# Shaping a minibinder against immunity protein 8

The starting design is a 92-residue minibinder whose second and third helices rest on immunity protein 8 of a polymorphic toxin system from the Bacteroidota/Chlorobiota group.

Target: MKKPELKYLISTELDEGELPENPDNCSVFIEANIGLEAEEGSDIFSFHVVTPSFLENDDKPRWGRGYLIIDYFSWELVEKSIQKLLRHCNGKNWDEISTQLSKELHWEFDNYKENEG

Starting binder: MSEETRKALQAKLAIVDGVYPDMKARVKDFVDNSTTASAAEKKEGMRLNDKLYLTRKHMYQALNNGDADGFMSLYPRFFKTAGKILALIAAH

Helix 2 lies across the target strands bearing Tyr8, Ile10 and Glu31. Both helices meet the acidic target loop running from Ser11 to Glu18. Every structure and binding effect described here is computed, not measured.

Each candidate adds mutations to the baseline, the best design so far. Mutations are always in the binder.

## Where strand meets loop

Lys51 packs against target Ile10 and hydrogen-bonds to the backbone of target Ser11 and Leu14, while Leu54 touches target Ile10 and Glu31. What do Lys51→Arg and Leu54→Gly do together?

Prediction: The candidate underperforms badly in silico, with no reliable pose. Glycine removes a packing side chain and tends to weaken helices, but either mutation could be responsible.

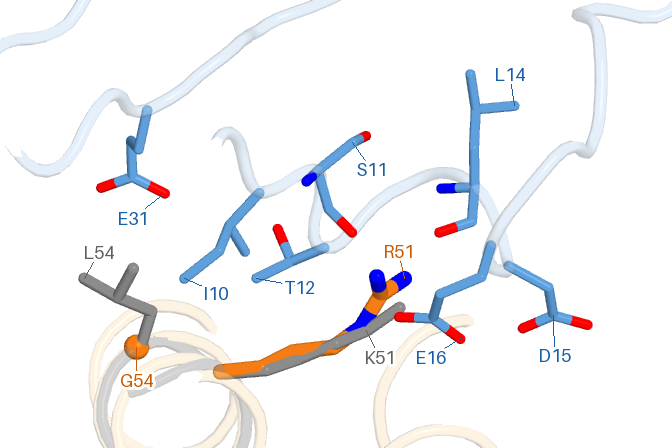
Lys51→Arg and Leu54→Gly overlaid on the baseline pose near target Ile10 and Glu31, with old side chains gray, new ones orange and target residues blue. The close-ups each come from a single predicted structure, whose polar contacts are dashed; the description keeps to bonds found in a majority of the models.

What if the same two residues, both touching target Ile10, undergo Lys51→Asn and Leu54→Lys?

Prediction: Predicted affinity falls steeply, and the pose is again uncertain. Asparagine may be too short to reach the loop, and lysine puts charge on a hydrophobic patch; their effects cannot be separated.

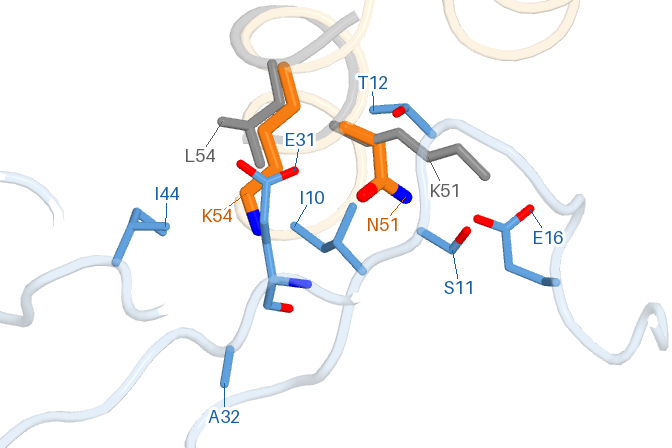
Lys51→Asn and Leu54→Lys overlaid on the baseline pose near target Ile10, Glu31 and Ile44.

Lys51 holds the loop backbone, whereas Lys84 only grazes target Glu16. How does Lys51→His with Lys84→Arg fare?

Prediction: It underperforms in silico. Arg84 forms a salt bridge with target Glu16, and His51 keeps the contacts with target Ile10 and Ser11 but loses the bond to Leu14. That loss may matter, though neither mutation is isolated.

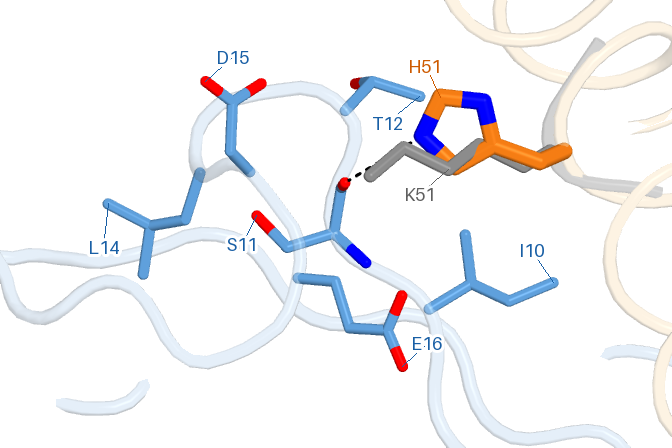
Lys51→His beside target Ile10, Ser11 and Leu14.

Lys43 touches target Lys7 and bonds to its backbone. What follows from Lys43→Arg together with Lys51→Glu at the loop?

Prediction: Modelled affinity drops sharply, and no dependable pose emerges. Glutamate cannot donate hydrogen bonds to backbone carbonyls and may be repelled by the acidic loop, although Arg43 could contribute too.

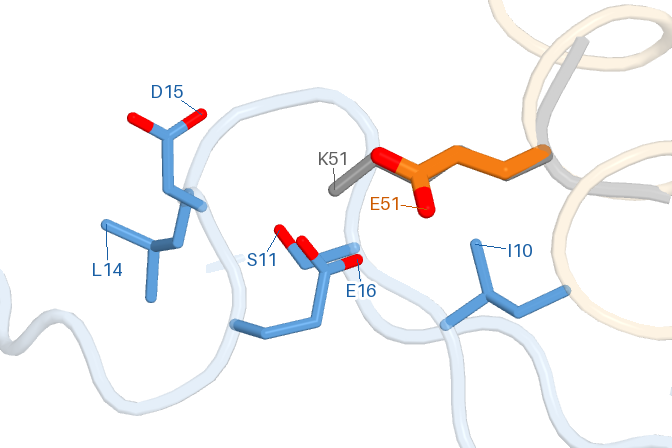
Lys51→Glu overlaid on the baseline pose near target Asp15 and Glu16.

## The strand face and its edges

Asp50 packs against target Tyr8 and hydrogen-bonds to both Tyr8 and Asn33. Lys80 forms a salt bridge with target Asp15. What happens with Asp50→Thr and Lys80→Ile?

Prediction: Predicted affinity is essentially unchanged. Thr50 packs against target Ile10, and Ile80 hardly reaches target Asp15. The polar contacts may be dispensable, or the two effects may cancel.

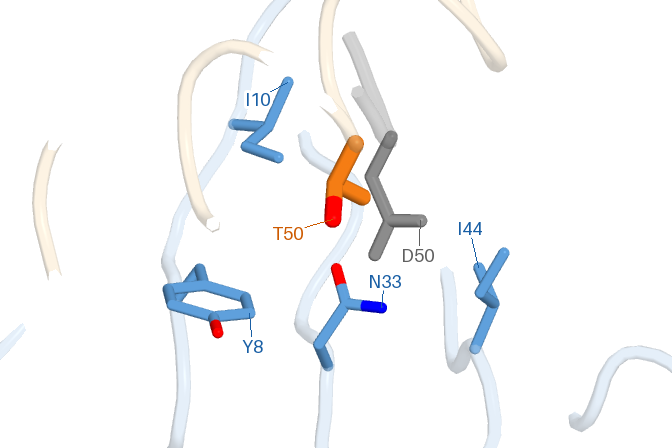
Asp50→Thr among target Tyr8, Ile10 and Asn33.

What does Asp50→Thr do alone, at the site contacting target Tyr8 and Asn33?

Prediction: It matches the baseline in silico. Packing on target Ile10 seems to offset the lost hydrogen bonds. This also suggests that losing the Lys80 salt bridge costs little.

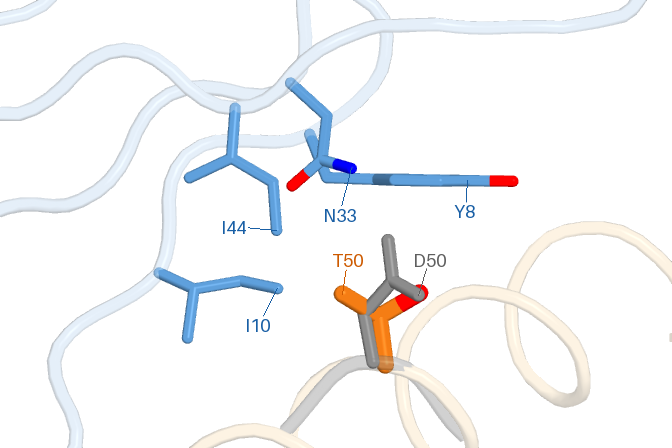
Asp50→Thr with target Tyr8, Ile10, Asn33 and Ile44.

Lys51 combines packing on target Ile10 with hydrogen bonds to the loop. How does Lys51→Phe compare?

Prediction: Computed affinity decreases. The ring packs against target Ile10 and Thr12 but cannot make the backbone bonds, and binder Arg77 loses its salt bridge to target Glu18. Packing alone appears insufficient at position 51.

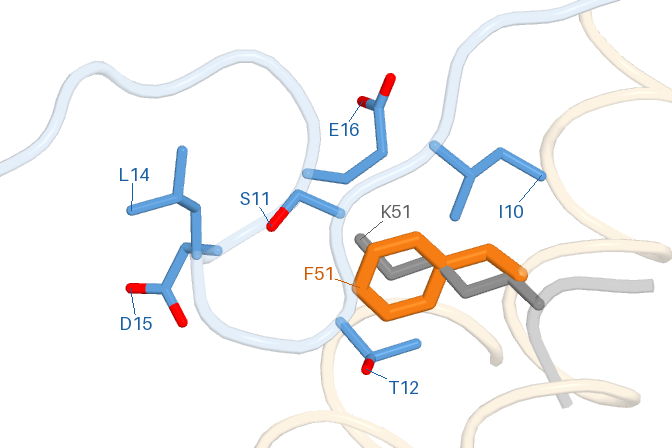
Lys51→Phe beside target Ile10, Thr12 and Leu14.

Thr55, on helix 2, only brushes target Thr12. What is the effect of Thr55→Leu?

Prediction: The candidate outperforms in silico and becomes the baseline. Leu55 packs against target Thr12, while binder Lys43 and Leu54 gain contacts with target Tyr8 and Ile44, respectively. Leucine probably fills the gap better, and it also suits a helix better than threonine does.

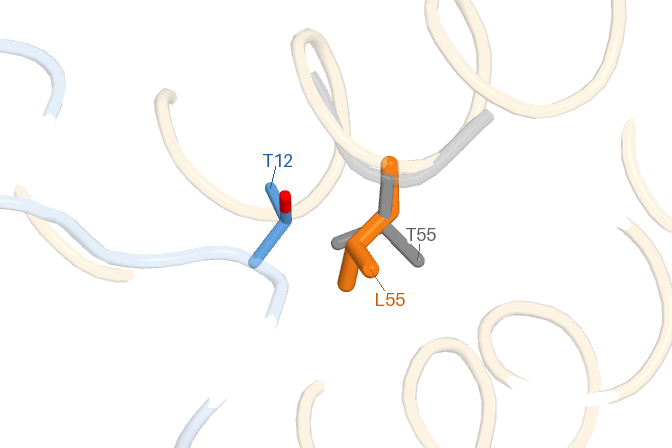
Thr55→Leu next to target Thr12.

In this baseline, Tyr53 rests against target Ile44. What comes of removing its hydroxyl with Tyr53→Phe?

Prediction: Predicted affinity holds level, and the baseline stays. Phe53 makes no lasting target contact, and binder Leu54 also loses touch with target Ile44, so this edge probably contributes little.

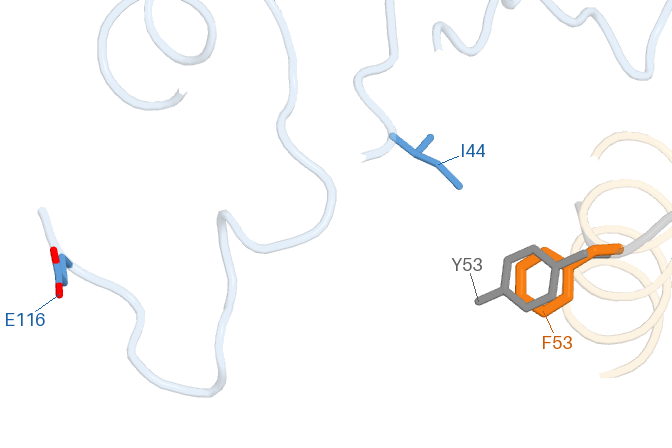
Tyr53→Phe with target Ile44 and Glu116.

## The acidic loop and the neighboring strands

Arg77, on helix 3, bonds to the backbone of target Thr12 and Glu13, packs against Leu14, and forms salt bridges with Asp15 and Glu18. How does Arg77→Lys perform?

Prediction: It underperforms in silico. Lys77 keeps the charge but only skims the loop. Arginine's longer reach and broad guanidinium group probably let it engage several partners at once.

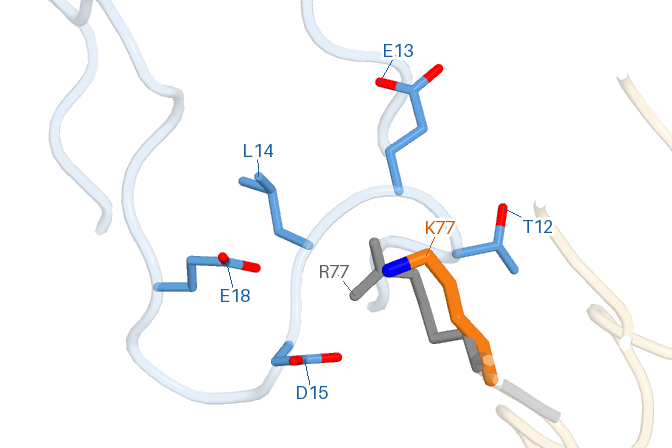
Arg77→Lys beside target Thr12, Glu13, Asp15 and Glu18.

Leu54 sits against target Ile10, Glu31 and Ile44. What does the larger side chain of Leu54→Phe bring?

Prediction: Modelled affinity decreases. Phe54 touches the same residues, while binder Arg47 loses its packing on target Ile10. The ring may fit less comfortably, but the contacts offer no clear explanation.

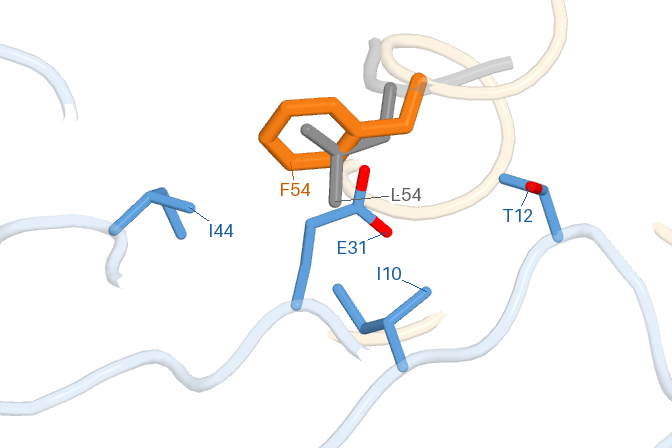
Leu54→Phe among target Ile10, Glu31 and Ile44.

With Leu55 in place, Asp50 packs against target Tyr8 and Lys84 forms a salt bridge with target Glu16. What do Asp50→Thr and Lys84→Arg achieve together?

Prediction: Predicted affinity increases, and both mutations enter the baseline. Thr50 packs against target Ile10, while Arg84 adds packing to the salt bridge with target Glu16. Asp50→Thr is neutral on the starting design, but neither mutation is tested alone on this background, so the gain belongs to the pair.

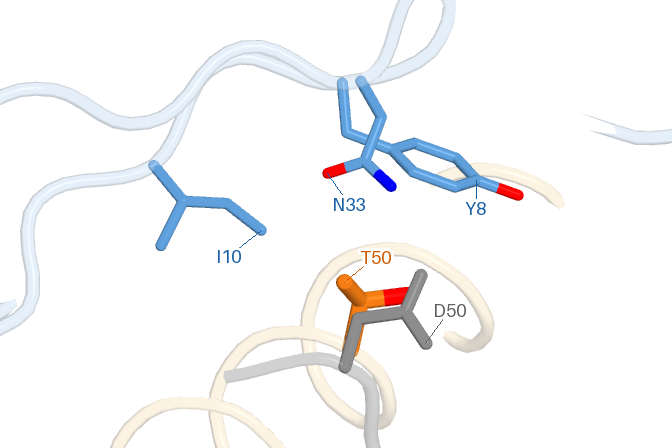
Asp50→Thr near target Tyr8, Ile10 and Asn33.

Leu54 now contacts target Ile10 and Glu31, and Leu55 covers target Thr12. How does Leu54→Lys with Leu55→Asn compare?

Prediction: The pair underperforms in silico. Lys54 keeps its packing and adds a hydrogen bond to target Asn33, but Asn55 scarcely meets target Thr12, and binder Arg77 loses contacts with the loop. The new bond apparently does not repay the losses.

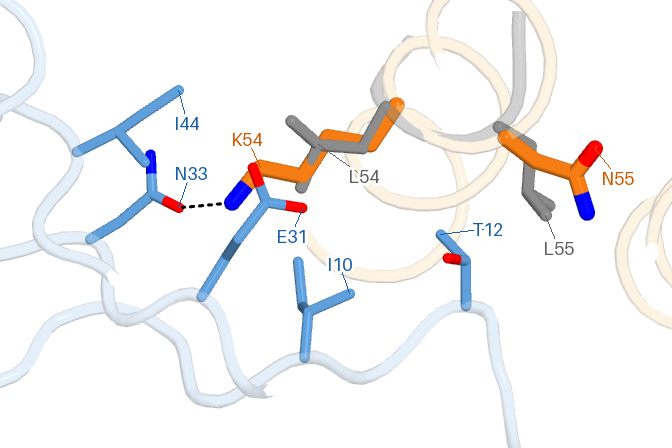
Leu54→Lys and Leu55→Asn near target Ile10, Thr12, Glu31 and Asn33.

Arg47 packs against target Tyr8 and Ile10, bonds to the Leu9 backbone, and forms a salt bridge with Glu16. What results from Arg47→Val?

Prediction: Computed affinity decreases greatly. Val47 retains the packing but neither polar contact, which suggests that arginine's link between the target's strand and loop is what counts.

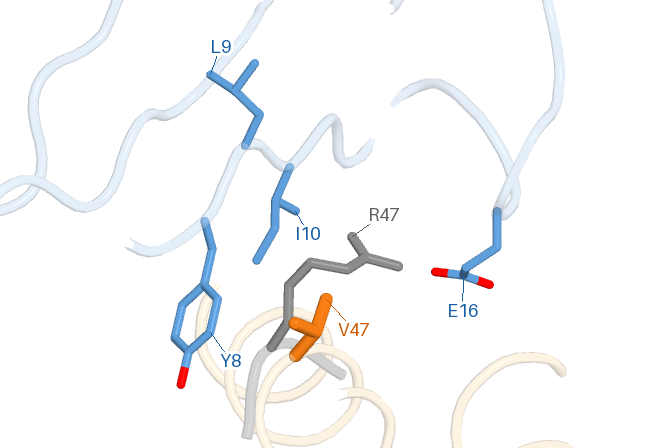
Arg47→Val with target Tyr8, Leu9, Ile10 and Glu16.

Arg77 lies along the target loop, pairing with Asp15 and Glu18. What about Arg77→Val?

Prediction: This candidate underperforms by a wide margin in silico. Val77 merely grazes target Asp15, and binder Arg47 loses its backbone bond to target Leu9. Valine lacks charge as well as reach, which may explain why it costs more than lysine.

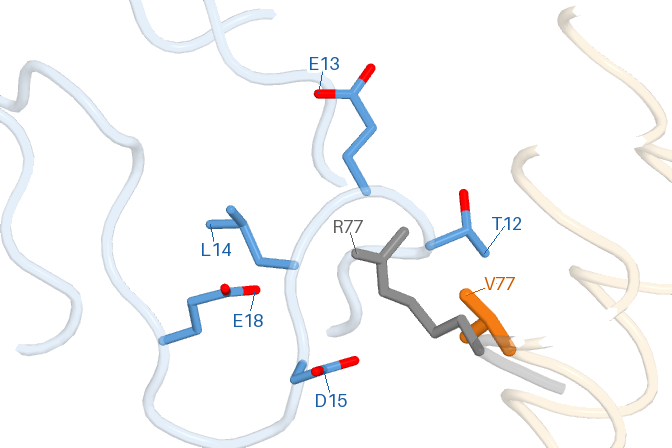
Arg77→Val beside the target loop from Thr12 to Glu18.

Arg84 both packs against target Glu16 and forms a salt bridge with it. How does Arg84→Met fare?

Prediction: Predicted affinity stays about the same, so Arg84 is retained. Met84 keeps the packing without the salt bridge. Charge seems optional here, perhaps because binder Arg47 and Lys51 already pair with target Glu16.

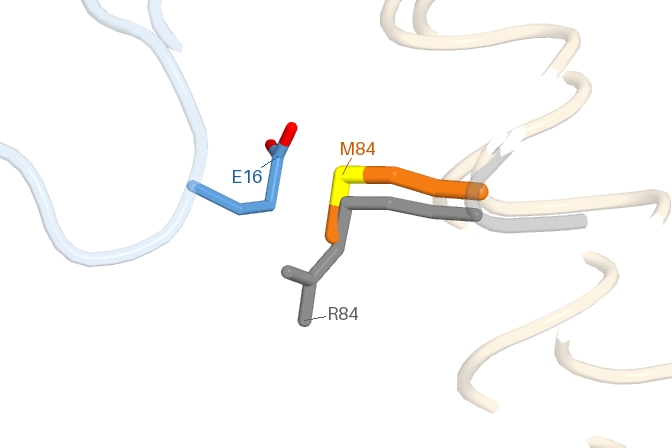
Arg84→Met next to target Glu16.

Lys51 now packs against target Ile10 and Glu16, bonds to the Leu14 backbone, and forms a salt bridge with Glu16. What does Lys51→Trp do?

Prediction: Modelled affinity falls heavily. Trp51 keeps the packing but loses both polar contacts, and binder Arg47 loses its hold on target Leu9 and Ile10. The bulky ring probably disturbs its neighbors as well as failing to replace the amine.

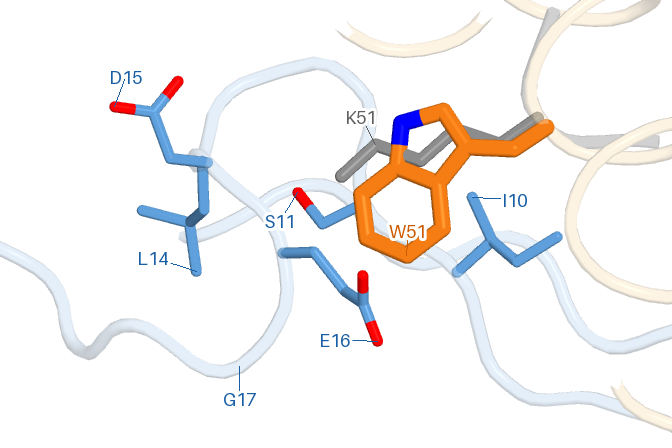
Lys51→Trp among target Ile10, Leu14 and Glu16.

## What this target asks of a binder

The best design carries Asp50→Thr, Thr55→Leu and Lys84→Arg. It far outperforms the starting design in silico, with a confidently predicted interface.

Final binder: MSEETRKALQAKLAIVDGVYPDMKARVKDFVDNSTTASAAEKKEGMRLNTKLYLLRKHMYQALNNGDADGFMSLYPRFFKTAGRILALIAAH

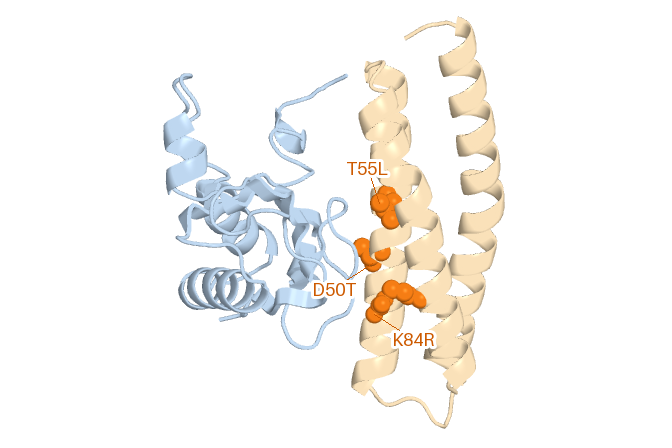
The final complex, with the target pale blue, the binder pale orange and the mutated side chains as orange spheres.

The predictions favor long, positive side chains that reach both the target's backbone and its acidic loop: Arg47, Lys51 and Arg77. Charge alone seems insufficient, since lysine does not replace Arg77, and every candidate that changes Lys51 underperforms.

Beside these anchors, the models favor moderate-sized nonpolar side chains, with Leu54 over target Ile10 and Leu55 over target Thr12. Thr50 and Arg84 help as a pair, although methionine serves about as well at 84. Binder positions 53 and 80 appear tolerant of the changes tried. His58 contacts target Thr12 and Glu31 but remains untested.

The predictions argue against valine at 47 or 77, aromatic rings at 51 or 54, and replacing both leucines with polar residues.